# Side-chain preferences of a minibinder against a Bacteroidota thioredoxin domain

A loop tryptophan, just ahead of the cysteine motif typical of thioredoxins, was the landmark of the site examined here. The target was a thioredoxin domain-containing protein from Bacteroidota, and its partner was a helical minibinder of 64 residues.

Target sequence: MKYFALFAFTVLFSLQIQAQKVVVYDNYTALEKAVLSDVNTTYVVNFWATWCAPCVKELPHFEQLNSENKKVKVVLVSLDFQNQYEAKLLPFLKKKDIKSEVVLLTDKDYNTWLPAVDKDWSGSIPATLIIKNGKKVFVEKMFASYDELNQYVNSTIN

Starting binder sequence: MSEDLERRIRALLSDAPELYEPFLAFLAKNGGNVEGWSDDELADLIEYFRPFHARKEGRRKRRQ

Backbone model:
């Protein structure tokens, strides 16, 4: 019984550490270099936030894409604010059982980094950036279904 | 939207009251339910909104 209680305590501590693996970037260039730079990976980057209702509505389509389309890696870039990281973002990811890689971008220099993603981006979310072999395709839209998203991604990367 | 939330948003936009209706349109399109948000959270969303709105206004003028 004593060893069983010690084992349970150790497991709980390890689970807490794993549940808080959302890296925060305060600069988009640093995020891009750290997360989006593997030349052998095709990225589907979704810009979203917990406060963005159409973003949340389409998230299941990106989760399905990440699990079912083996040609791509989905990266969910949250635009939640720093003071929402622990109070809103982390609880949301746990509740929705999000499996895709999530990073938090807190770069407030919107006039610099939004055009760095796409020169004509208004900053509207949801928005999707597809990166293959260093080539970028960007779209400001909410995908209504997995099939729509998957067809768009496949037509873009093939 | 509650009357309390409306009052708090108007106070946060008191320096630029003409932005109130554009901000409500932004919430309807891009923002979700902000009921129960602190003034600091609302202020951060408004800080995001200001340059977003300015970029849309600049783009609209160039197309005309």
């Amino acid at each position: 019984m004593k060893y069983f209680a010690l084992f349970a305590f150790t497991v709980l501590f390890s689970l807490q550490i794993q549940a808080q693996k959302v890296v925060v970037y305060d600069n988009y260039t640093a995020l891009e270099k750290a997360v989006l730079s593997d030349v052998n990976t095709t990225y589907v980057v979704n810009f979203w936030a917990t406060w963005c209702a159409p973003c949340v509505k389409e998230l299941p389509h990106f989760e399905q894409l990440n699990s079912e389309n083996k040609k791509v890696k989905v990266v969910l870039v949250s635009l939640d604010f720093q003071n929402q990281y622990e109070a809103k973002l982390l609880p949301f990811l746990k509740k929705k059982d999000i499996k895709s890689e999530v990073v938090l971008l807190t770069d407030k220099d919107y006039n610099t980094w939004l055009p760095a993603v796409d020169k004509d981006w208004s900053g509207s979310i949801p928005a999707t950036l597809i990166i293959k072999n260093g080539k970028k395709v960007f779209v400001e839209k909410m995908f209504a279904s997995y099939d729509e998203l998957n067809q768009y991604v496949n037509s873009t990367i093939n | 939207m509650s009357e309390d939330l409306e009052r708090r948003i108007r106070a946060l936009l008191s320096d630029a009251p003409e932005l109130y209706e554009p901000f409500l349109a932004f919430l309807a399109k891009n923002g979700g339910n902000v009921e129960g948000w602190s003034d600091d959270e609302l202020a951060d969303l408004i800080e995001y909104f200001r340059p977003f709105h300015a970029r849309k206004e600049g783009r609209r003028k160039r197309r005309q």

Nothing was measured: all structures were predicted, and every effect on binding was a computed judgement of the modelled interface. Each candidate was built from the best design so far, called the baseline, and compared with it. All edits were in the binder.

## The aromatic patch and its borders

The first candidate combined Y48I and F52Q in helix 3. Y48 had rested against target W51, F81 and Y110 and hydrogen-bonded to the backbone of G123, while F52 lay along the target's S122–S124 loop. The pair was expected to hurt binding and was set aside. I48 kept the aromatic neighbours but lost the hydrogen bond, whereas Q52 stayed on the loop and bonded to G123 itself. Losing the tyrosine may have been the cost, although the edits were not separated.

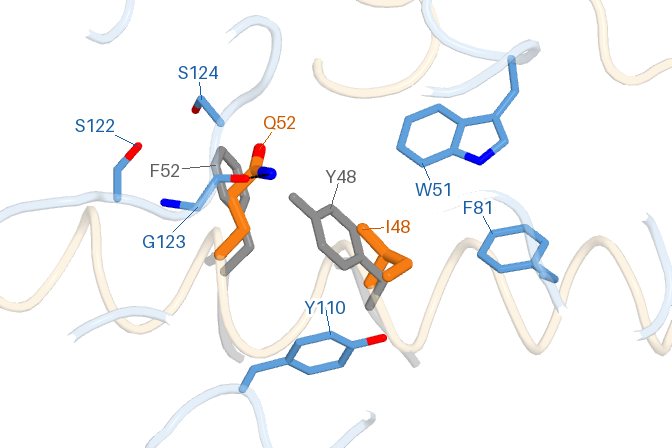
Y48I and F52Q beside target W51, F81, Y110 and S122–S124, with old side chains in gray, new ones in orange and target residues in blue. These views use one predicted model apiece and draw its polar contacts as dashes; the discussion ignores those that don't recur across predictions.

N30H replaced a helix 2 asparagine that only grazed target W51–P54, S124 and I125. This edit was expected to help greatly, and it entered the baseline. H30 settled against target W51 and I125, hydrogen-bonded to the I125 backbone, and formed a main-chain hydrogen bond with A53. Elsewhere, binder Y48 reached target L79, binder R55 reached S122, and binder R59 formed a salt bridge with E140. A flat, polar ring probably suited a spot that offered both hydrophobic surface and exposed backbone.

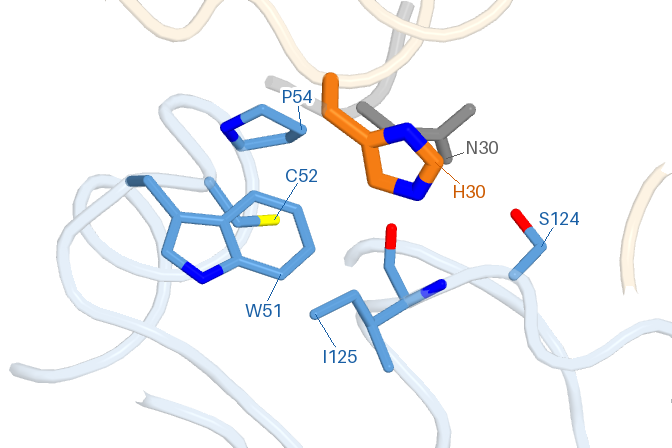
N30H among target W51, C52, P54, S124 and I125.

In the loop between helices 2 and 3, W37D put an aspartate in place of a tryptophan that leaned on target W51, F81 and Q84. It was expected to hurt severely. D37 formed a salt bridge with target K88, but the ring contacts vanished, and binder E41 no longer rested against Q84. An exposed charge pair apparently could not replace the aromatic packing.

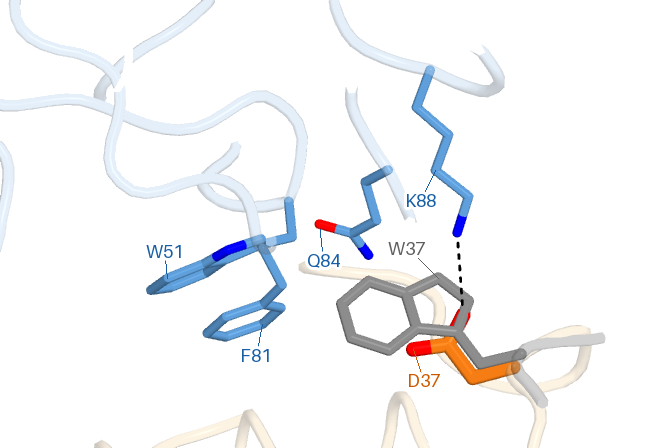
W37D with target W51, F81, Q84 and K88.

Y48A cut back the tyrosine that now spanned target W51, L79, F81 and Y110 and bonded to G123. The smaller side chain was expected to hurt. A48 reached only Y110, binder F26 lost its contact with target W51, and binder R59 lost its bridge to E140. Together with the earlier isoleucine candidate, this suggested a need for the tyrosine's reach, its hydrogen bond, or both.

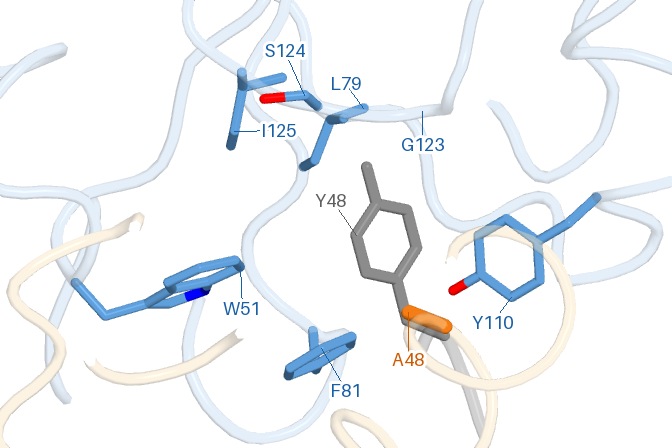
Y48A facing target W51, L79, F81, Y110 and G123–I125.

The helix 3 aspartate altered by D44I had lain against target F81 and paired with K108. Isoleucine was expected to hurt by a wide margin. It still met F81, but the salt bridge was gone, as was the one from binder E47 to the same lysine. Binder W37 and E41 also lost their packing against target Q84. The likeliest reading was that the carboxylate secured this border in a way a hydrophobic group could not.

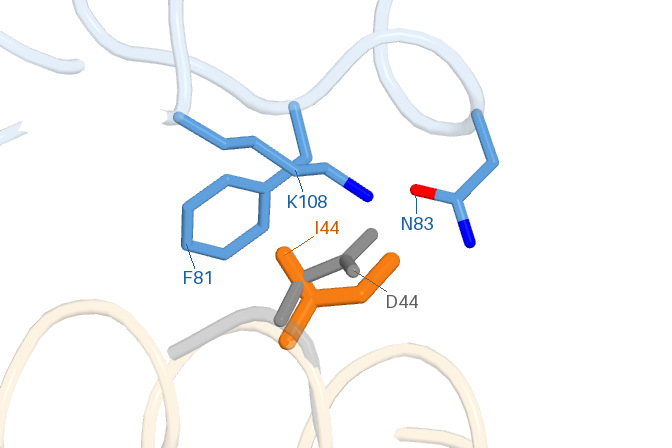
D44I near target F81, N83 and K108.

G32A added a methyl group to a loop glycine at the fringe of target W51. The alanine was expected to help and was carried forward alongside H30. It remained just as marginal to W51, so the contacts did not explain the gain. Alanine may have limited the flexibility of the loop.

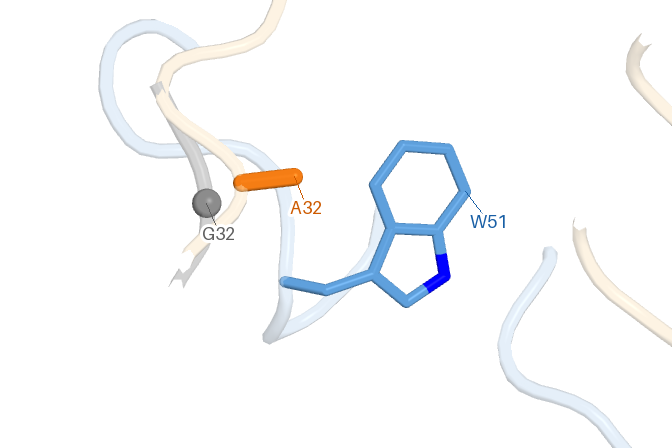
G32A beside target W51.

## The target's K119–S124 loop and the binder's connecting loop

W37E and R55N were made together. Binder W37 had covered target W51 and F81, while R55, in helix 3, lay across target L114, P115 and S122 and hydrogen-bonded to the K119 and W121 backbones. The combination was expected to hurt badly. E37 traded the aromatic contacts for a salt bridge to target K88, N55 scarcely reached the target, and binder E41 lost its hold on Q84. The resemblance to W37D suggested that losing the tryptophan could account for much of the damage, but the share due to R55N remained unknown.

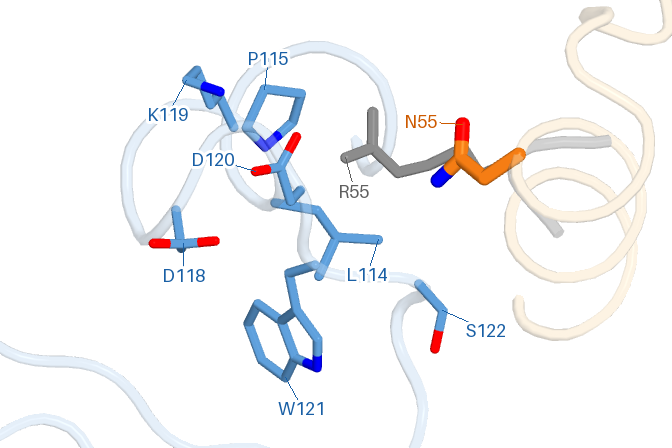
R55N alongside target L114, P115 and D118–S122.

K29R exchanged basic residues in helix 2, where the lysine only brushed target P54 and S124. Predicted binding was essentially unchanged, so the lysine stayed. R29 did hydrogen-bond to S124, but such a bond may have gained little over one to water.

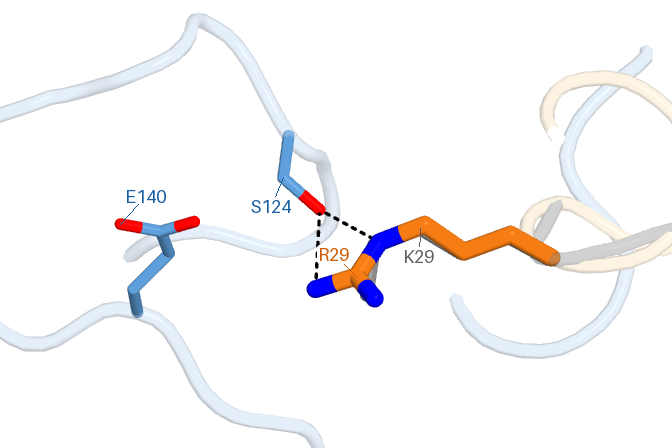
K29R with target S124 and E140.

N33D placed a negative charge on a loop position that had made only glancing contact with target W51. It was expected neither to help nor to hurt. D33 had no lasting partner on the target, consistent with a position that contributed little to the interface.

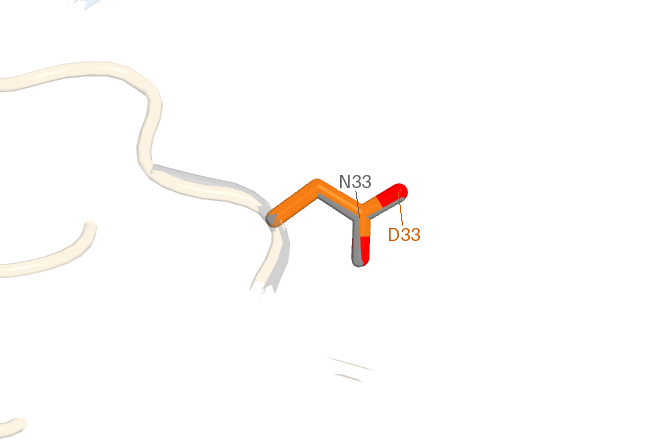
N33D, with no target residue near enough to be drawn.

R55W substituted an indole for the arginine that touched target L114, P115 and S122 and bonded to the K119 and W121 backbones. The candidate came out level with the baseline in predicted binding. W55 gave up those bonds and lay along target D120, W121 and S122, while binder H30 gained a hydrogen bond to S124. Broad ring contact plausibly offset the lost polar interactions.

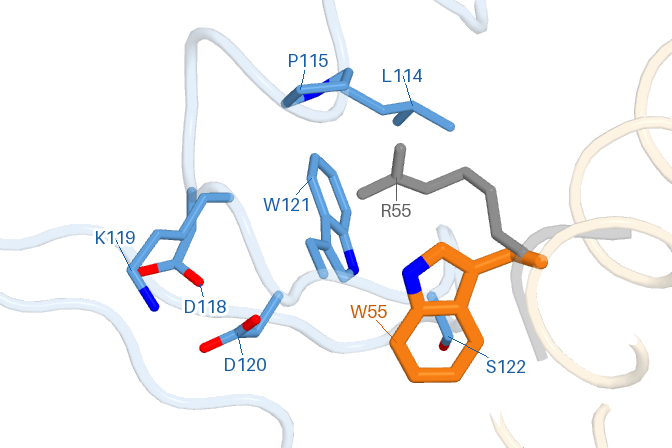
R55W against target L114, P115 and D118–S122.

## The flanks of target W51 and the polar rim

L45F enlarged a helix 3 leucine seated against target W51 and F81. No real effect on binding was expected. F45 retained both partners, but other contacts lapsed, including binder F26 with target W51 and binder Y48 with target L79. Leucine seemingly filled the space well enough already.

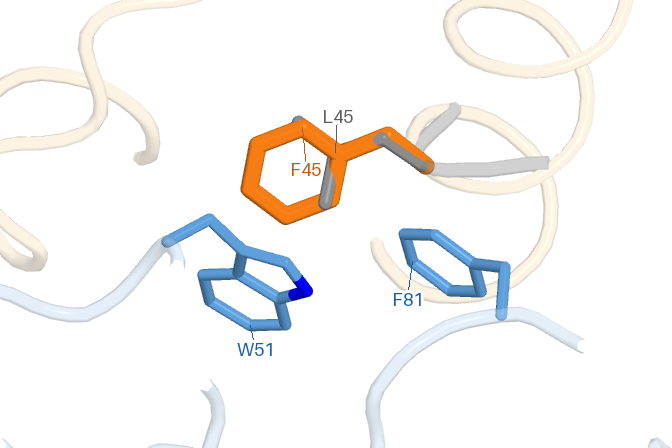
L45F next to target W51 and F81.

E47D shortened a helix 3 glutamate that both touched target K108 and formed a salt bridge with it. The edit was predicted to be neutral, even though D47 lost the bridge and hardly reached target K108 or Y110. This charge pair therefore appeared more dispensable than the one made by binder D44.

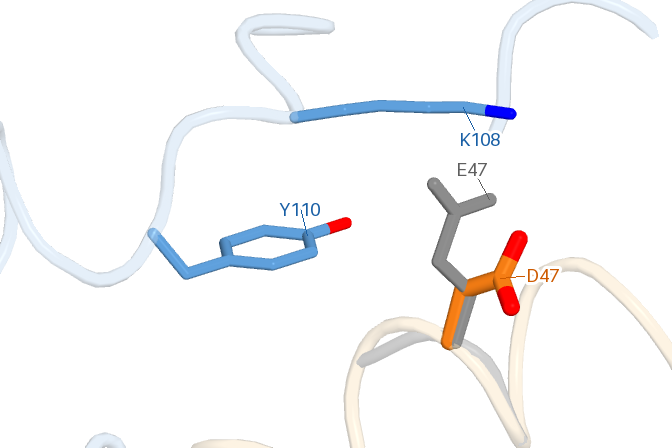
E47D near target K108 and Y110.

Farther along helix 3, R59K changed an arginine that hydrogen-bonded to the backbone of target D120 and paired with E140. Lysine was expected to make little difference. It preserved the backbone bond without the salt bridge, implying that the link to E140 added little.

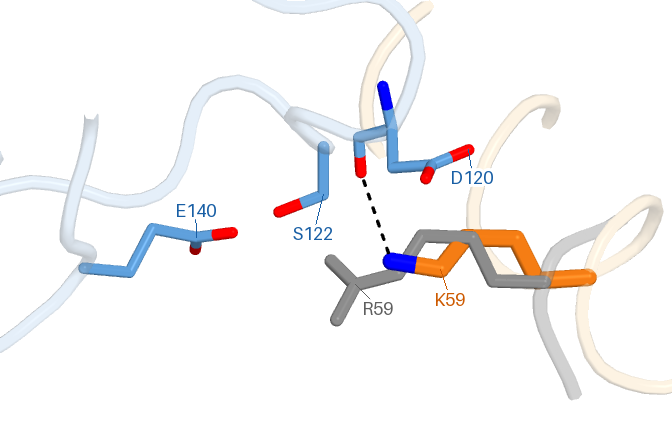
R59K with target D120, S122 and E140.

A32I introduced a branched side chain at the loop alanine on the outskirts of target W51. The added bulk was expected to hurt, and alanine was retained. I32 made direct contact with W51, but binder F26 lost its own, and binder Y48 no longer packed against target G123. Isoleucine may have disturbed neighbouring packing that a single methyl group left intact.

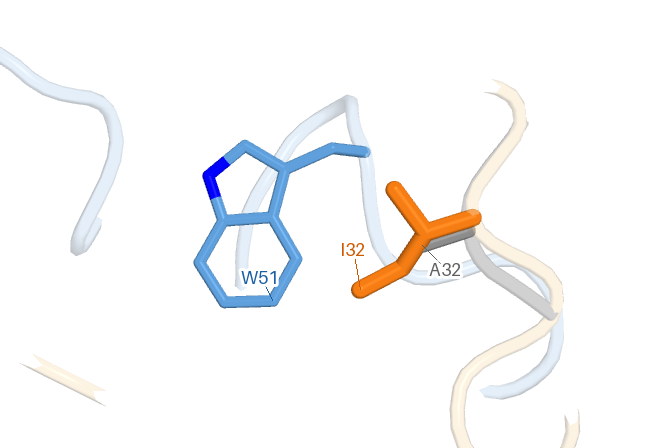
A32I beside target W51.

R59F put an uncharged ring in place of the arginine linked to target D120 and E140. Modelled binding stayed about where it was. F59 lost both polar links and instead rested on target D120, W121 and S122. As with lysine, the result pointed to a tolerant position at the rim.

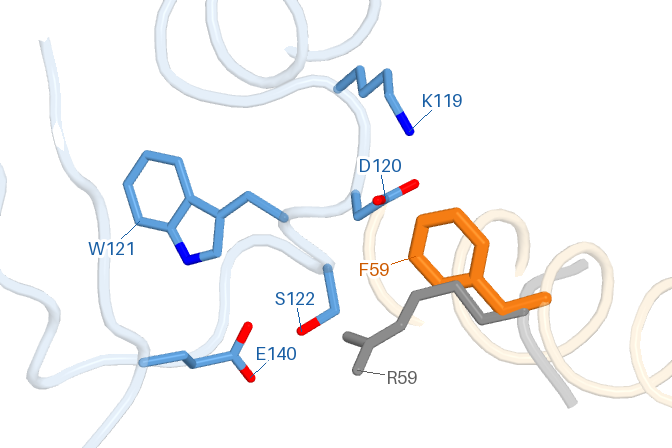
R59F alongside target K119–S122 and E140.

W37H installed a smaller, more polar ring where the loop tryptophan covered target W51 and F81. Histidine was expected to hurt greatly. H37 merely skimmed target W51, Q84 and K88. Since both acidic replacements had also fared poorly, the common cause was probably the loss of the large indole surface, more than any added charge.

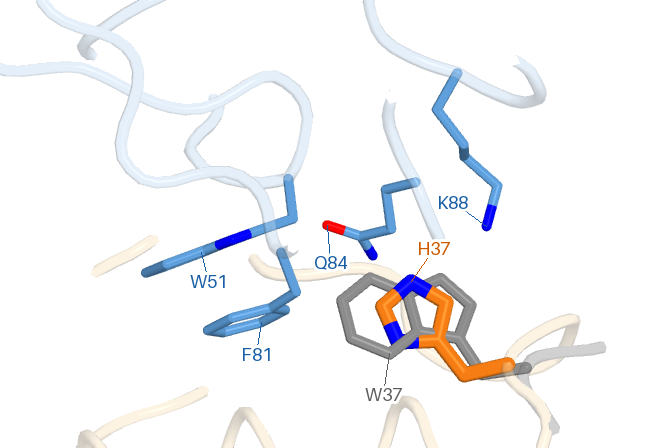
W37H with target W51, F81, Q84 and K88.

Another candidate paired N33D in the loop with D40E in helix 3. The original residues had only faint contact with target W51 and N83, respectively. Together the edits were expected to leave binding much as it was, and neither was kept. D33 again found no stable partner, while the longer E40 reached N83 and hydrogen-bonded to it. That peripheral bond may have been too exposed to matter.

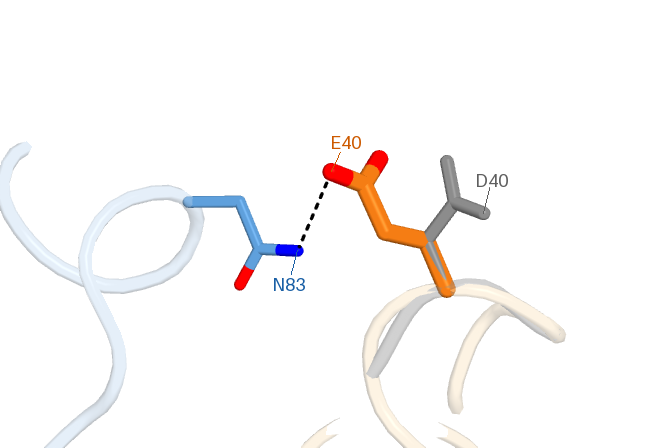
D40E next to target N83.

F52V and K56E altered successive turns of helix 3, where the phenylalanine lay along target S122–S124 and the lysine scarcely met S122. The pair was expected to help and joined the baseline. V52 kept the same loop contacts, E56 settled against S122, and binder K29 gained a hydrogen bond to target S124. E56 also came close to the like charge of target E140, which would ordinarily be unfavorable. The smaller valine may have let the helix sit more snugly, but neither edit could be credited alone.

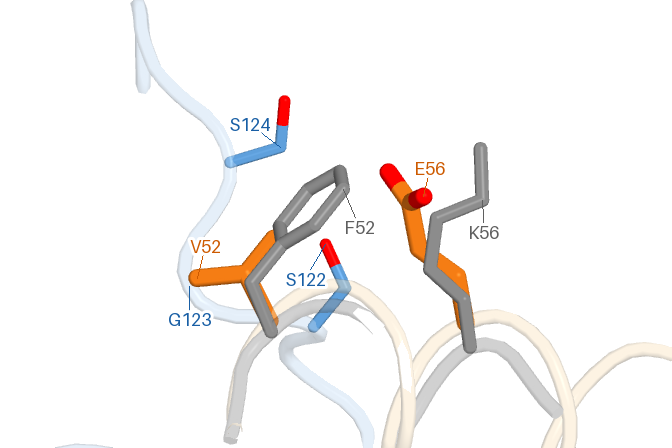
F52V and K56E along target S122, G123 and S124.

## The interface as a whole

The best design overall carried N30H, G32A, F52V and K56E. It was expected to bind far better than the starting design, and its interface was predicted with confidence.

Final binder sequence: MSEDLERRIRALLSDAPELYEPFLAFLAKHGANVEGWSDDELADLIEYFRPVHAREEGRRKRRQ

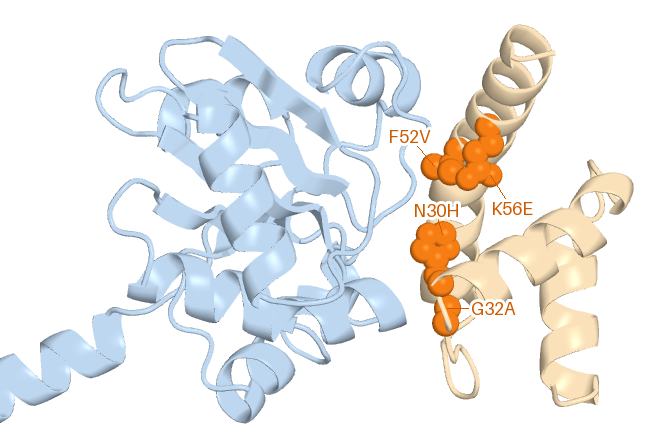
The whole final complex, with the target in pale blue, the binder in pale orange, and side chains that differ from the start as orange spheres.

The predictions favored a binder that surrounded target W51 and covered neighbouring F81. That meant a tryptophan at binder position 37, a tyrosine at 48 that also reached the target's G123 backbone, and a hydrophobic residue, leucine or phenylalanine, at 45. On one side of this patch, histidine at binder position 30 combined ring packing with hydrogen bonds to the backbones of target A53 and I125. On the other, aspartate at 44 paired with target K108.

Alanine was preferred over glycine or isoleucine at binder position 32, and valine at 52 with glutamate at 56 was favored as a pair. Positions 29, 33, 40, 47 and 59 tolerated the edits tried, and 55 accepted tryptophan. The changes to avoid, according to the predictions, were smaller side chains at 37 or 48, a hydrophobic replacement for the acid at 44, and branched bulk at 32.